The starting design was a helical minibinder of 80 residues, set against a copper amine oxidase N-terminal domain-containing protein from Paenibacillus.

Target sequence: MKFLFELMLSMLMLTNGSTGEPITREDIQAYLTLHHLKYADVKIVNDRSALLVSVKGEHARASILTKSSKNKFVMQPNEYVWKEDEDGISVEQLGEYLCIVIHDKALSHDMDFVNIIYTDDNMVERKDRYYFNGKQALIMPIPKQKEHLVVAIYGNDGFIHDMIKHVPQAWK

Starting binder: MSEELERELEKRLEELERFEESINEDSDPEELMRQLKQMYDRMQEVFDKHAGSPGWSEDFELVNQIFVELRREIKRRARR

Predicted starting complex, target first:
């Protein structure tokens, strides 16, 4: 259930640095290797937690990995699963993050980057670019604003493949 | 600025309309895609030149959606 997942994410993001070592990309990779897990993208969201997105066929799955104050790793039990849209791509907001998933592996090899286009608090048009870098998914922070975002997805040839108007959902 | 953007867009959109009208059953999908990409690149130059103009975002969304749809149509044609 998305609400419970987002509530858990929000609560974990409110946790400030505590005792113990911060979570690192090396930690996450070691955990994934040990448990034979594959994720299409991983985003460290604070010093204790990472948001992970995996893809299987028409479905994408978001999970949260945490590092306890005793440096033990726990995959949180609440997961969220969503489906591709009609074009083999999905866009899903998870709290302060936007997740783009390219469900077809062949299509994902053609993809290069995403531009997030929005108007900032000073009424200036902004364009933030994020690269897939061979990944099937991309976890991006959402800029704080009231109006819609334009999500423009580009292939390796610099040609636009899709353009999605996203209305941000409220988050904390 | 807004007038300049709209004038350049109209010119490029007229070129795109002529391109679309020229497509026939003998057209090569790879050549169509190459030509469409060239028009897209020129259109992006127009948008880059006029960044910040009134109406930029609305025009950008409209025009890019046209290219997305045309690109998809050419891809569908190539699969037949």
């Amino acid at each position: 259930m998305k609400f419970l997942f987002e509530l858990m994410l929000s609560m974990l993001m409110l946790t400030n640095g505590s005792t113990g070592e911060p979570i690192t990309r090396e930690d996450i990779q070691a955990y994934l290797t040990l448990h034979h897990l594959k994720y299409a993208d991983v985003k460290i969201v604070n010093d204790r937690s990472a948001l992970l997105v995996s893809v299987k066929g028409e479905h994408a799955r978001a999970s949260i990995l945490t590092k306890s104050s005793k440096n033990k790793f726990v995959m949180q039990p609440n997961e969220y699963v969503w489906k591709e849209d009609e074009d083999g791509i999905s866009v899903e907001q998870l709290g302060e993050y936007l997740c783009i998933v390219i469900h077809d592996k062949a299509l994902s090899h053609d993809m290069d980057f995403v531009n997030i286009i929005y108007t900032d608090d000073n009424m200036v048009e902004r364009k933030d670019r994020y690269y897939f870098n061979g990944k099937q998914a991309l976890i991006m922070p959402i800029p704080k604003q009231k109006e819609h975002l334009v999500v423009a997805i580009y292939g390796n040839d610099g040609f636009i493949h899709d353009m999605i108007k996203h209305v941000p959902q409220a988050w904390k | 600025m807004s007038e300049e953007l709209e004038r350049e867009l109209e010119k490029r959109l007229e070129e795109l309309e002529r391109f679309e009208e020229s497509i026939n059953e003998d057209s090569d999908p790879e050549e169509l895609m190459r030509q469409l990409k060239q028009m897209y690149d020129r259109m992006q130059e127009v948008f880059d030149k006029h960044a910040g103009s009134p109406g930029w975002s609305e025009d950008f969304e409209l025009v890019n959606q046209i290219f997305v749809e045309l690109r998809r149509e050419i891809k569908r044609r190539a699969r037949r």

The binder's second and third helices lay across several target strands and a loop. Met33, Leu36, Lys37 and Tyr40 of the second helix gathered around the target's Phe159. The third helix ran past the target's Ile117, Ile160 and Met163, with salt bridges to Asp87, Asp162 and Lys165. Throughout, residues numbered above 80 belong to the target, and the rest to the binder.

Every structure and outcome here was computed, and none rests on a binding measurement. Each mutant was compared with the reference, meaning the best design up to that point.

## Leu36Ala and Tyr40His

Both original side chains rested on the target's Phe159, and Tyr40 also touched Ile160 and hydrogen-bonded to Tyr154. The mutant was predicted to bind far worse. It had no reliable pose, perhaps because shrinking two neighbours at once left Phe159 poorly covered.

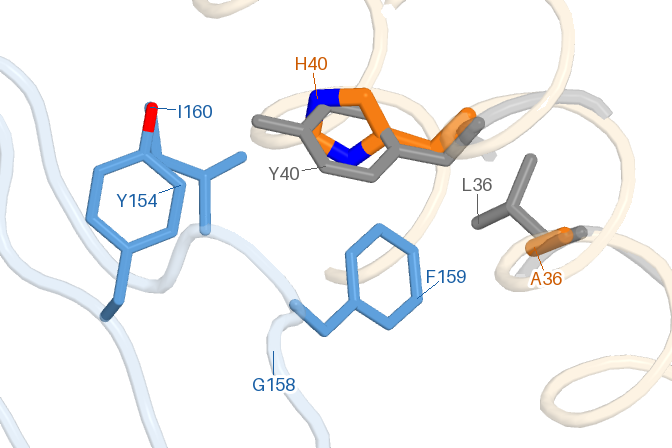
Leu36Ala and Tyr40His beside Tyr154, Phe159 and Ile160, with old side chains gray, new ones orange and target residues blue. These views use one predicted model apiece and draw its polar contacts as dashes; the discussion ignores those that don't recur across predictions.

## Leu36Ile and Phe60Asp

Leu36 lay against the target's Phe159, and Phe60 against Ile117. With these changes the modelled interface deteriorated sharply, and the binder's position became uncertain. Putting a charged aspartate against a hydrocarbon side chain was probably costly, although the branched isoleucine may also have fitted badly.

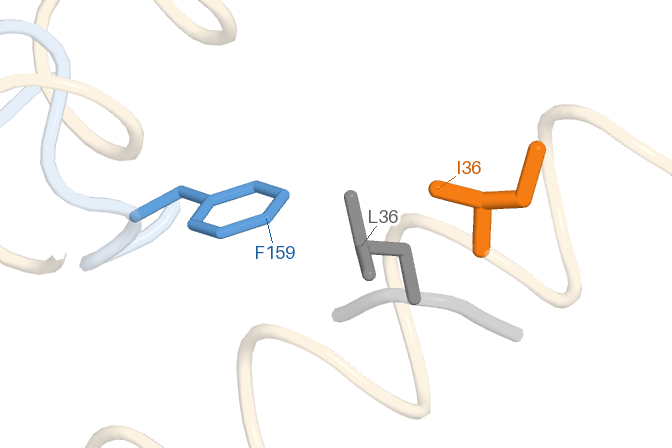
Leu36Ile next to the target's Phe159.

## Tyr40Gln and Glu61Tyr

Tyr40 reached the target's Tyr154, Phe159 and Ile160, while Glu61 touched Met163 and paired with Lys165. This mutant came out ahead in the prediction and became the reference.

Gln40 stayed on Phe159 and hydrogen-bonded to the backbone of Gly158 and Ile160. Tyr61 spread across Val150, Met163, Ile164 and Lys165, and Glu58 took over the salt bridge. Arg71 gained a bridge to Asp157 and Arg72 a bond to the His161 backbone, while Lys37 lost its bond to Asp157. Covering more hydrophobic surface while keeping Lys165 paired plausibly helped, but neither change was tested alone.

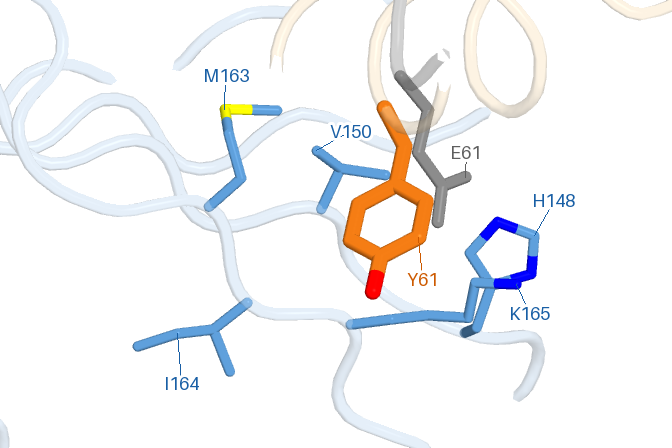
Glu61Tyr among the target's Val150, Met163, Ile164 and Lys165.

## Glu58Ala and Asn64Tyr

Glu58 now held the salt bridge to the target's Lys165, and Asn64 sat on Ile160 and Met163. The modelled interaction got weaker. Ala58 only grazed His148, and Tyr64 found no new partners. Tyr61 also slipped off Ile164, and Arg72 parted from Asp87. The larger ring apparently did too little to offset the missing charge pairs.

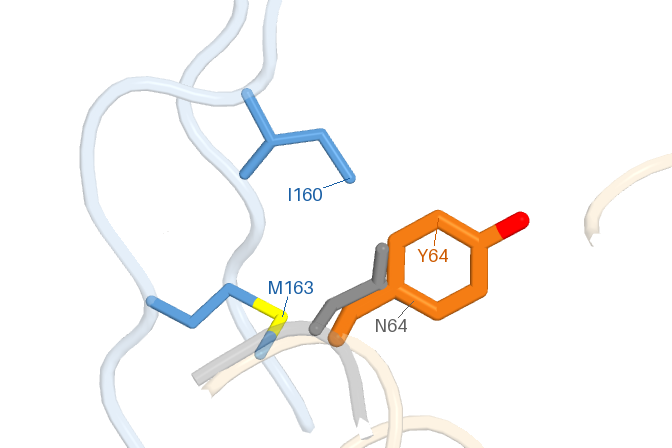
Asn64Tyr by the target's Ile160 and Met163.

## Leu36Ala and Tyr61Glu

Leu36 touched the target's Phe159, and Tyr61 covered Val150 and the stretch from Met163 to Lys165. The mutant fell far behind in the prediction, with no dependable placement. Glutamate at 61 had been compatible with the starting pose, which cast suspicion on Ala36, though losing the ring probably added to the cost.

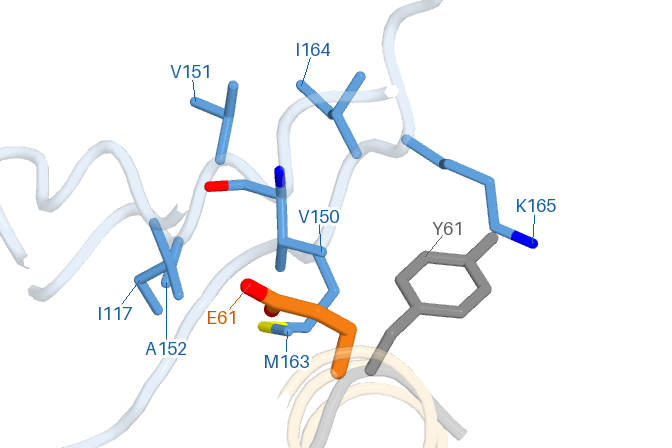
Tyr61Glu near the target's Val150, Met163 and Lys165.

## Asn64Met and Val68Ile

Asn64 contacted the target's Ile160 and Met163, and Val68 lay along Ile160, His161 and Asp162. Predicted binding was about the same, so the reference stayed. Met64 kept the same partners and Ile68 added Met163. Elsewhere, Gln44 bonded to Tyr154 and Asp48 paired with Lys127. These extra contacts brought no clear benefit.

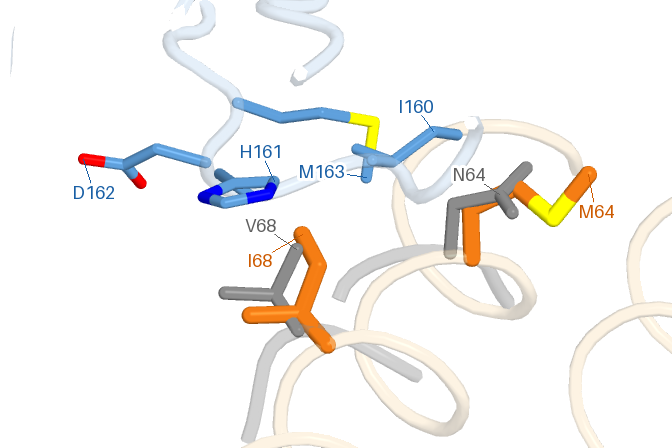
Asn64Met and Val68Ile along the target's Ile160 to Met163.

## Ala51Phe and Ser57Ile

Ala51, in a binder loop, had no consistent contact, and Ser57 only brushed the target's Ile117, Glu125, His148 and Val150. The modelled interface improved, and both changes were carried into a new reference.

Phe51 lay across Glu125, Arg126 and Lys127, whose side chains offer a ring some hydrocarbon despite their charged tips. Ile57 settled against Ile117, Tyr118, Glu125 and Val150, and the Gly52 backbone bonded to Glu125. Together, the larger side chains probably filled space that had been underused.

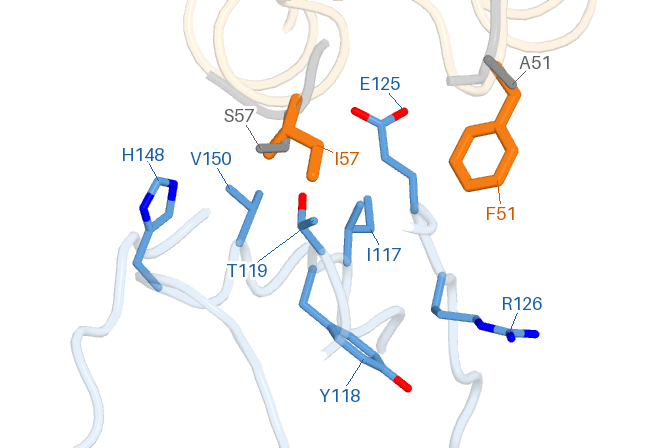
Ser57Ile and Ala51Phe with the target's Ile117, Tyr118, Glu125, Arg126 and Val150.

## Phe60Arg and Tyr61Phe

Phe60 rested on the target's Ile117 and Met163, beside Tyr61 on Val150 and Met163 to Lys165. Predicted binding became much worse, and no trustworthy pose emerged. A charge on this hydrophobic patch seemed a likelier cause than the loss of tyrosine's hydroxyl.

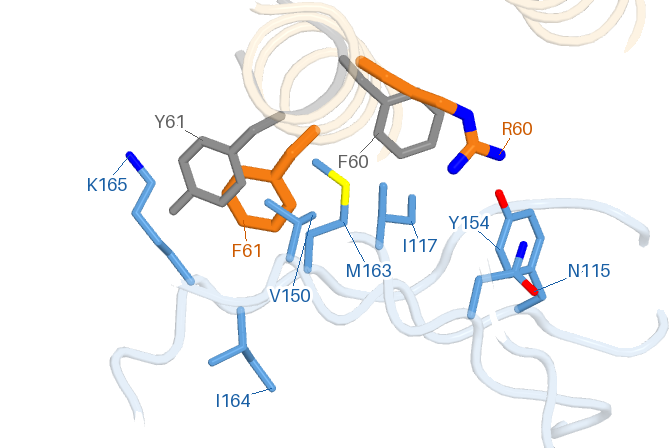
Phe60Arg and Tyr61Phe near the target's Ile117, Val150 and Met163.

## Lys37Ile and Ile57Asn

Lys37 ran alongside the target's Gly158 and Phe159, while Ile57 met Ile117, Tyr118, Glu125 and Val150. The modelled interaction weakened greatly, leaving the pose unresolved. Polar asparagine may have suited those mostly nonpolar neighbours poorly, and isoleucine lacked lysine's flexible reach.

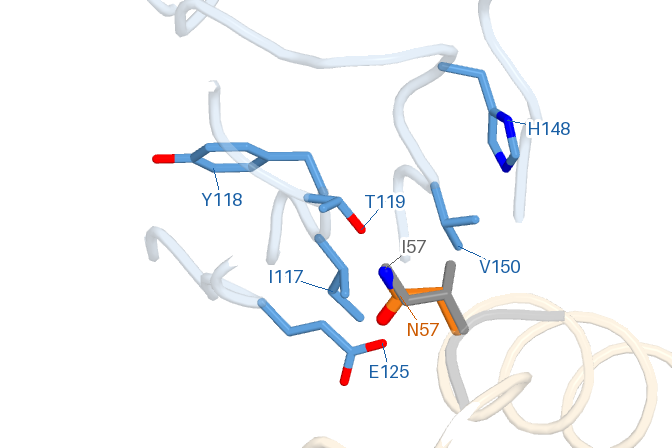
Ile57Asn amid the target's Ile117, Tyr118, Glu125 and Val150.

## Leu36Trp and Glu58Lys

Leu36 bordered the target's Phe159, and Glu58 bonded to His148 as well as pairing with Lys165. The prediction put this mutant far behind. Trp36 still touched Phe159, but Met33 lost that contact, and Lys37 and Gln40 both left Gly158. Phe60 gained Ile160, while Lys58 had no lasting partner. The bulky ring may have pried the second helix away, with the reversed charge repelling Lys165.

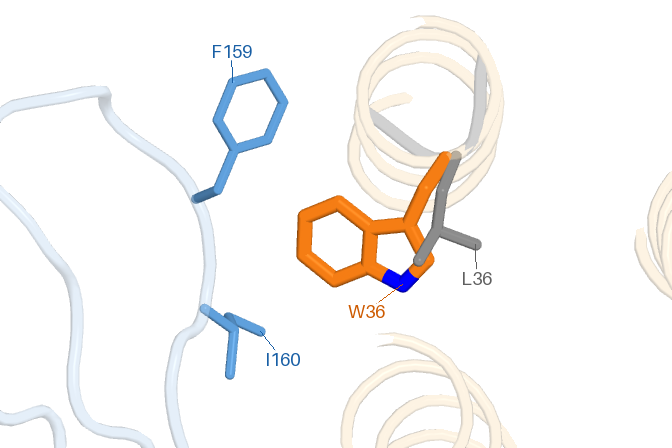
Leu36Trp beside the target's Phe159 and Ile160.

## Tyr61Arg and Arg72Ser

Tyr61 covered the target's Val150 and Met163 to Lys165. Arg72 paired with Asp87 and Asp162 and bonded to the His161 backbone. The modelled interface deteriorated severely, and its geometry was uncertain. Serine could not replace those salt bridges, and Arg61 would have brought positive charge near Lys165, so either could have been responsible.

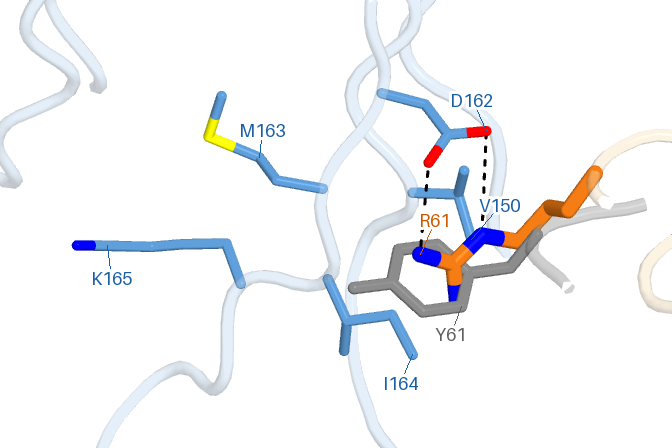
Tyr61Arg near the target's Val150, Met163 and Lys165.

## Lys37Val and Gly52Asn

Lys37 lay against the target's Gly158 and Phe159, and Gly52 used its backbone to bond to Glu125. The mutant was predicted to bind much worse. Val37 kept only Phe159, Met33 lost its hold there, and Asn52 scarcely reached Glu125. Valine was probably too short, and the binder's loop may have needed glycine's flexibility.

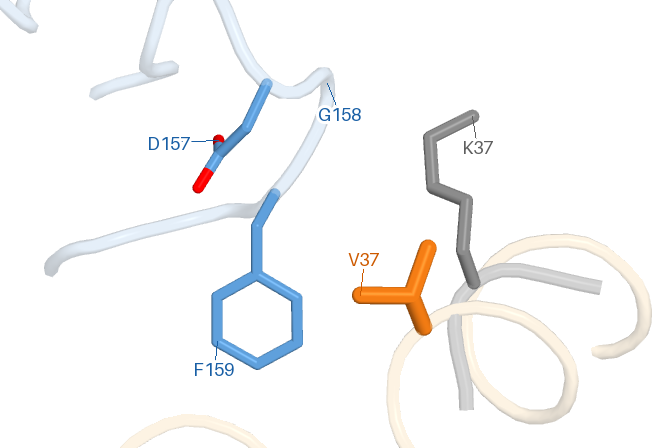
Lys37Val by the target's Asp157, Gly158 and Phe159.

## Leu36Glu and Ile57Tyr

Leu36 sat on the target's Phe159, and Ile57 fitted among Ile117, Tyr118, Glu125 and Val150. This pair came out far behind in the prediction, without a convincing pose. Glutamate would have placed a charge against an aromatic ring, and tyrosine may have been too large for isoleucine's niche.

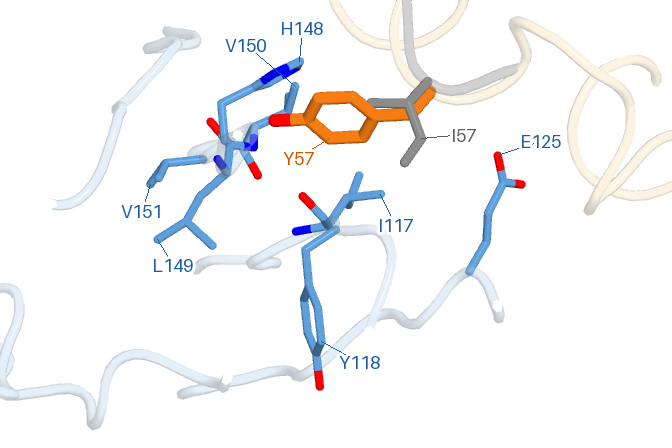
Ile57Tyr among the target's Ile117, Tyr118, Glu125 and Val150.

## Met33Leu and Lys37Arg

Both original residues touched the target's Phe159, and Lys37 also met Gly158. The modelled interaction was essentially unchanged, and the reference was kept. Leu33 and Arg37 preserved those contacts, with arginine adding a bond to the Asp157 backbone. Position 37 seemed to accept a long, flexible, basic side chain more readily than a branched one.

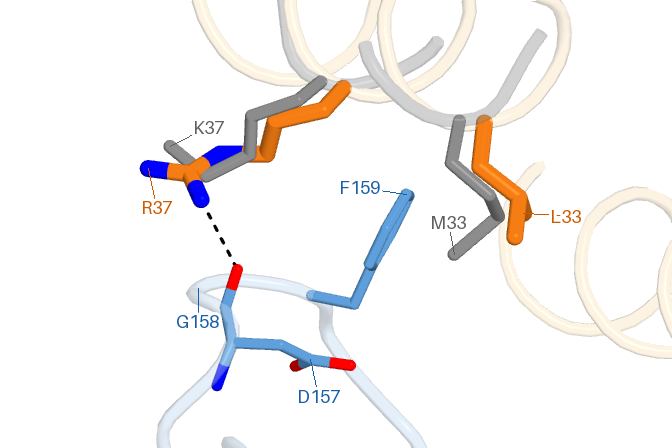
Met33Leu and Lys37Arg around the target's Asp157, Gly158 and Phe159.

## Gln44Leu and Phe60Trp

Gln44 made only glancing contact with the target's Tyr154, while Phe60 lay on Ile117 and Met163. The modelled interface deteriorated. Leu44 had no regular partner, but Trp60 added Val150, Ala152 and Ile160. Meanwhile Ile57 traded Val150 for Thr119, Phe51 lost Lys127, and Val68 lost Asp162. The bigger ring may have won its contacts by displacing other parts of the binder.

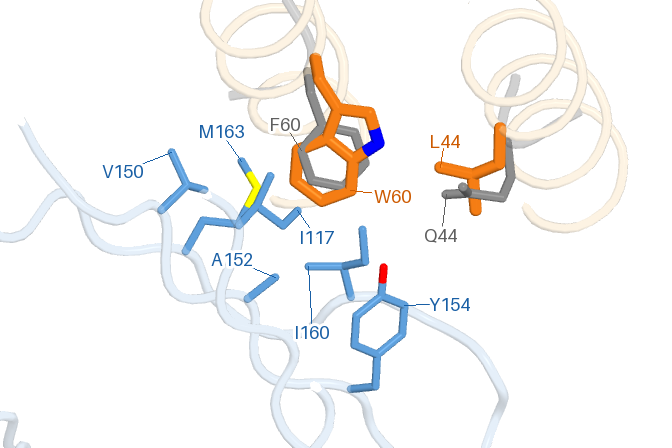
Phe60Trp and Gln44Leu with the target's Ile117, Val150, Ala152, Tyr154 and Met163.

## Phe51Ile and Glu58Lys

Phe51 spanned the target's Glu125 to Lys127, and Glu58 engaged His148 and Lys165. Binding was predicted to be worse. Ile51 reached only Glu125, which Trp56 now also touched, and Lys58 again went unpartnered. Both the narrower coverage and the lost salt bridge could have contributed.

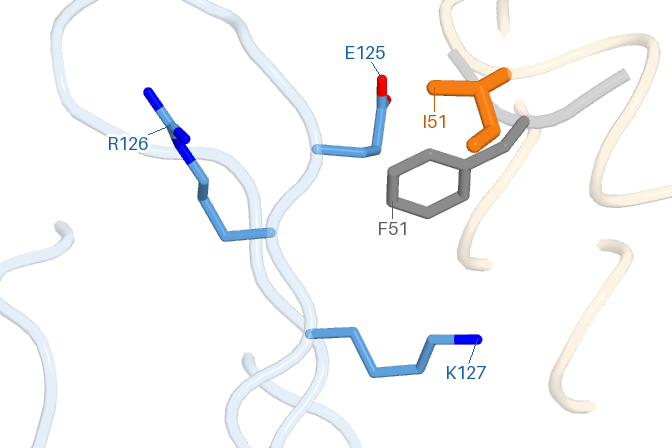
Phe51Ile against the target's Glu125, Arg126 and Lys127.

## Trp56Ser and Arg71His

Trp56 touched the target's Ile117. Arg71 paired with Asp157, lay on Phe159 and His161, and hydrogen-bonded to the latter. The mutant drew level in the prediction and was not adopted. Ser56 bonded to Glu125, His71 kept the packing without the polar bonds, and Phe60 gained Val150. Either the lost contacts mattered little or the new ones compensated.

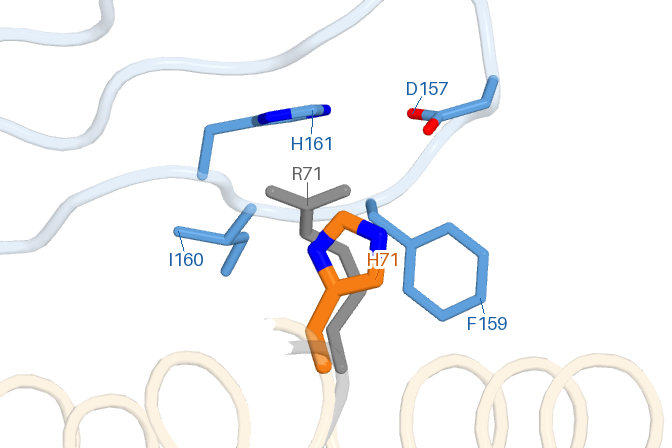
Arg71His near the target's Asp157, Phe159 and His161.

## Glu58Phe and Val68Leu

Glu58 bonded to the target's His148 and Lys165, and Val68 followed Ile160 to Asp162. The modelled interaction became weaker. Phe58 merely skimmed Lys165, while Leu68 exchanged His161 for Met163. Every mutant lacking Glu58 had now fallen behind, suggesting that its charge mattered, though each carried a second change.

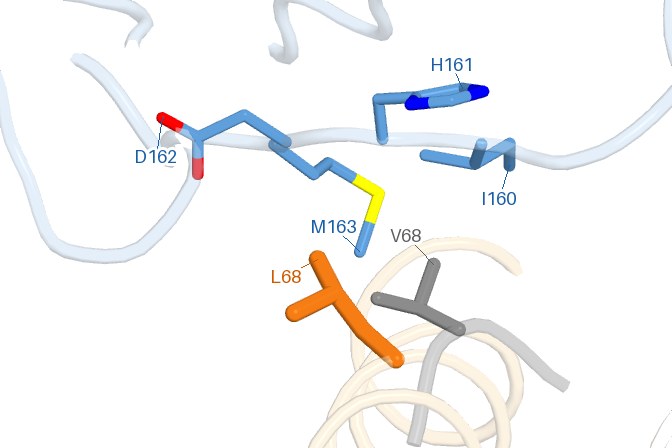
Val68Leu along the target's Ile160, His161, Asp162 and Met163.

## The best design

The best design combined Tyr40Gln, Glu61Tyr, Ala51Phe and Ser57Ile. It was predicted to bind far better than the start, with a confidently modelled interface.

Final binder: MSEELERELEKRLEELERFEESINEDSDPEELMRQLKQMQDRMQEVFDKHFGSPGWIEDFYLVNQIFVELRREIKRRARR

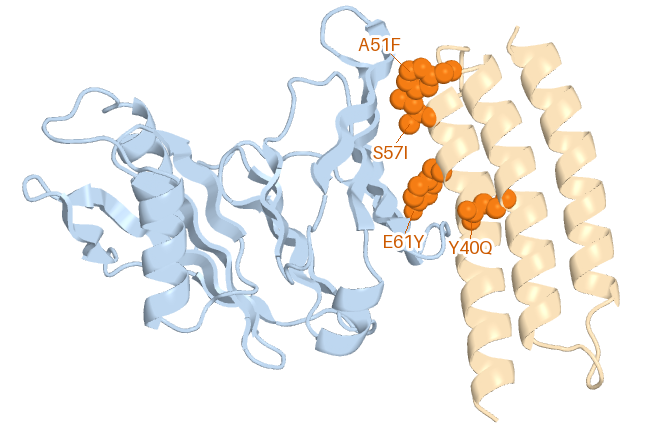
The whole final complex, with the target pale blue, the binder pale orange and side chains that differ from the start as orange spheres.

## What this target wants

Because changes came in pairs, preferences at single positions remained inferences. Around the target's Phe159, the predictions favored leucine at binder position 36, a long basic residue at 37, and glutamine at 40 to bond with the loop's backbone. On the hydrophobic strand surface of Ile117, Val150 and Met163, they favored Ile57, Phe60 and Tyr61. Phe51 and Gly52 extended the interface toward Glu125 to Lys127, while Glu58 and Arg72 supplied opposite charges for Lys165 and for Asp87 and Asp162.

Positions 33, 56, 64, 68 and 71 tolerated some variation. The predictions went against charges at 36 or 60, short branched residues at 37, losing the acid at 58, and oversized rings at 36, 57 or 60. They favored filling open space with side chains that fitted while leaving neighbouring contacts intact.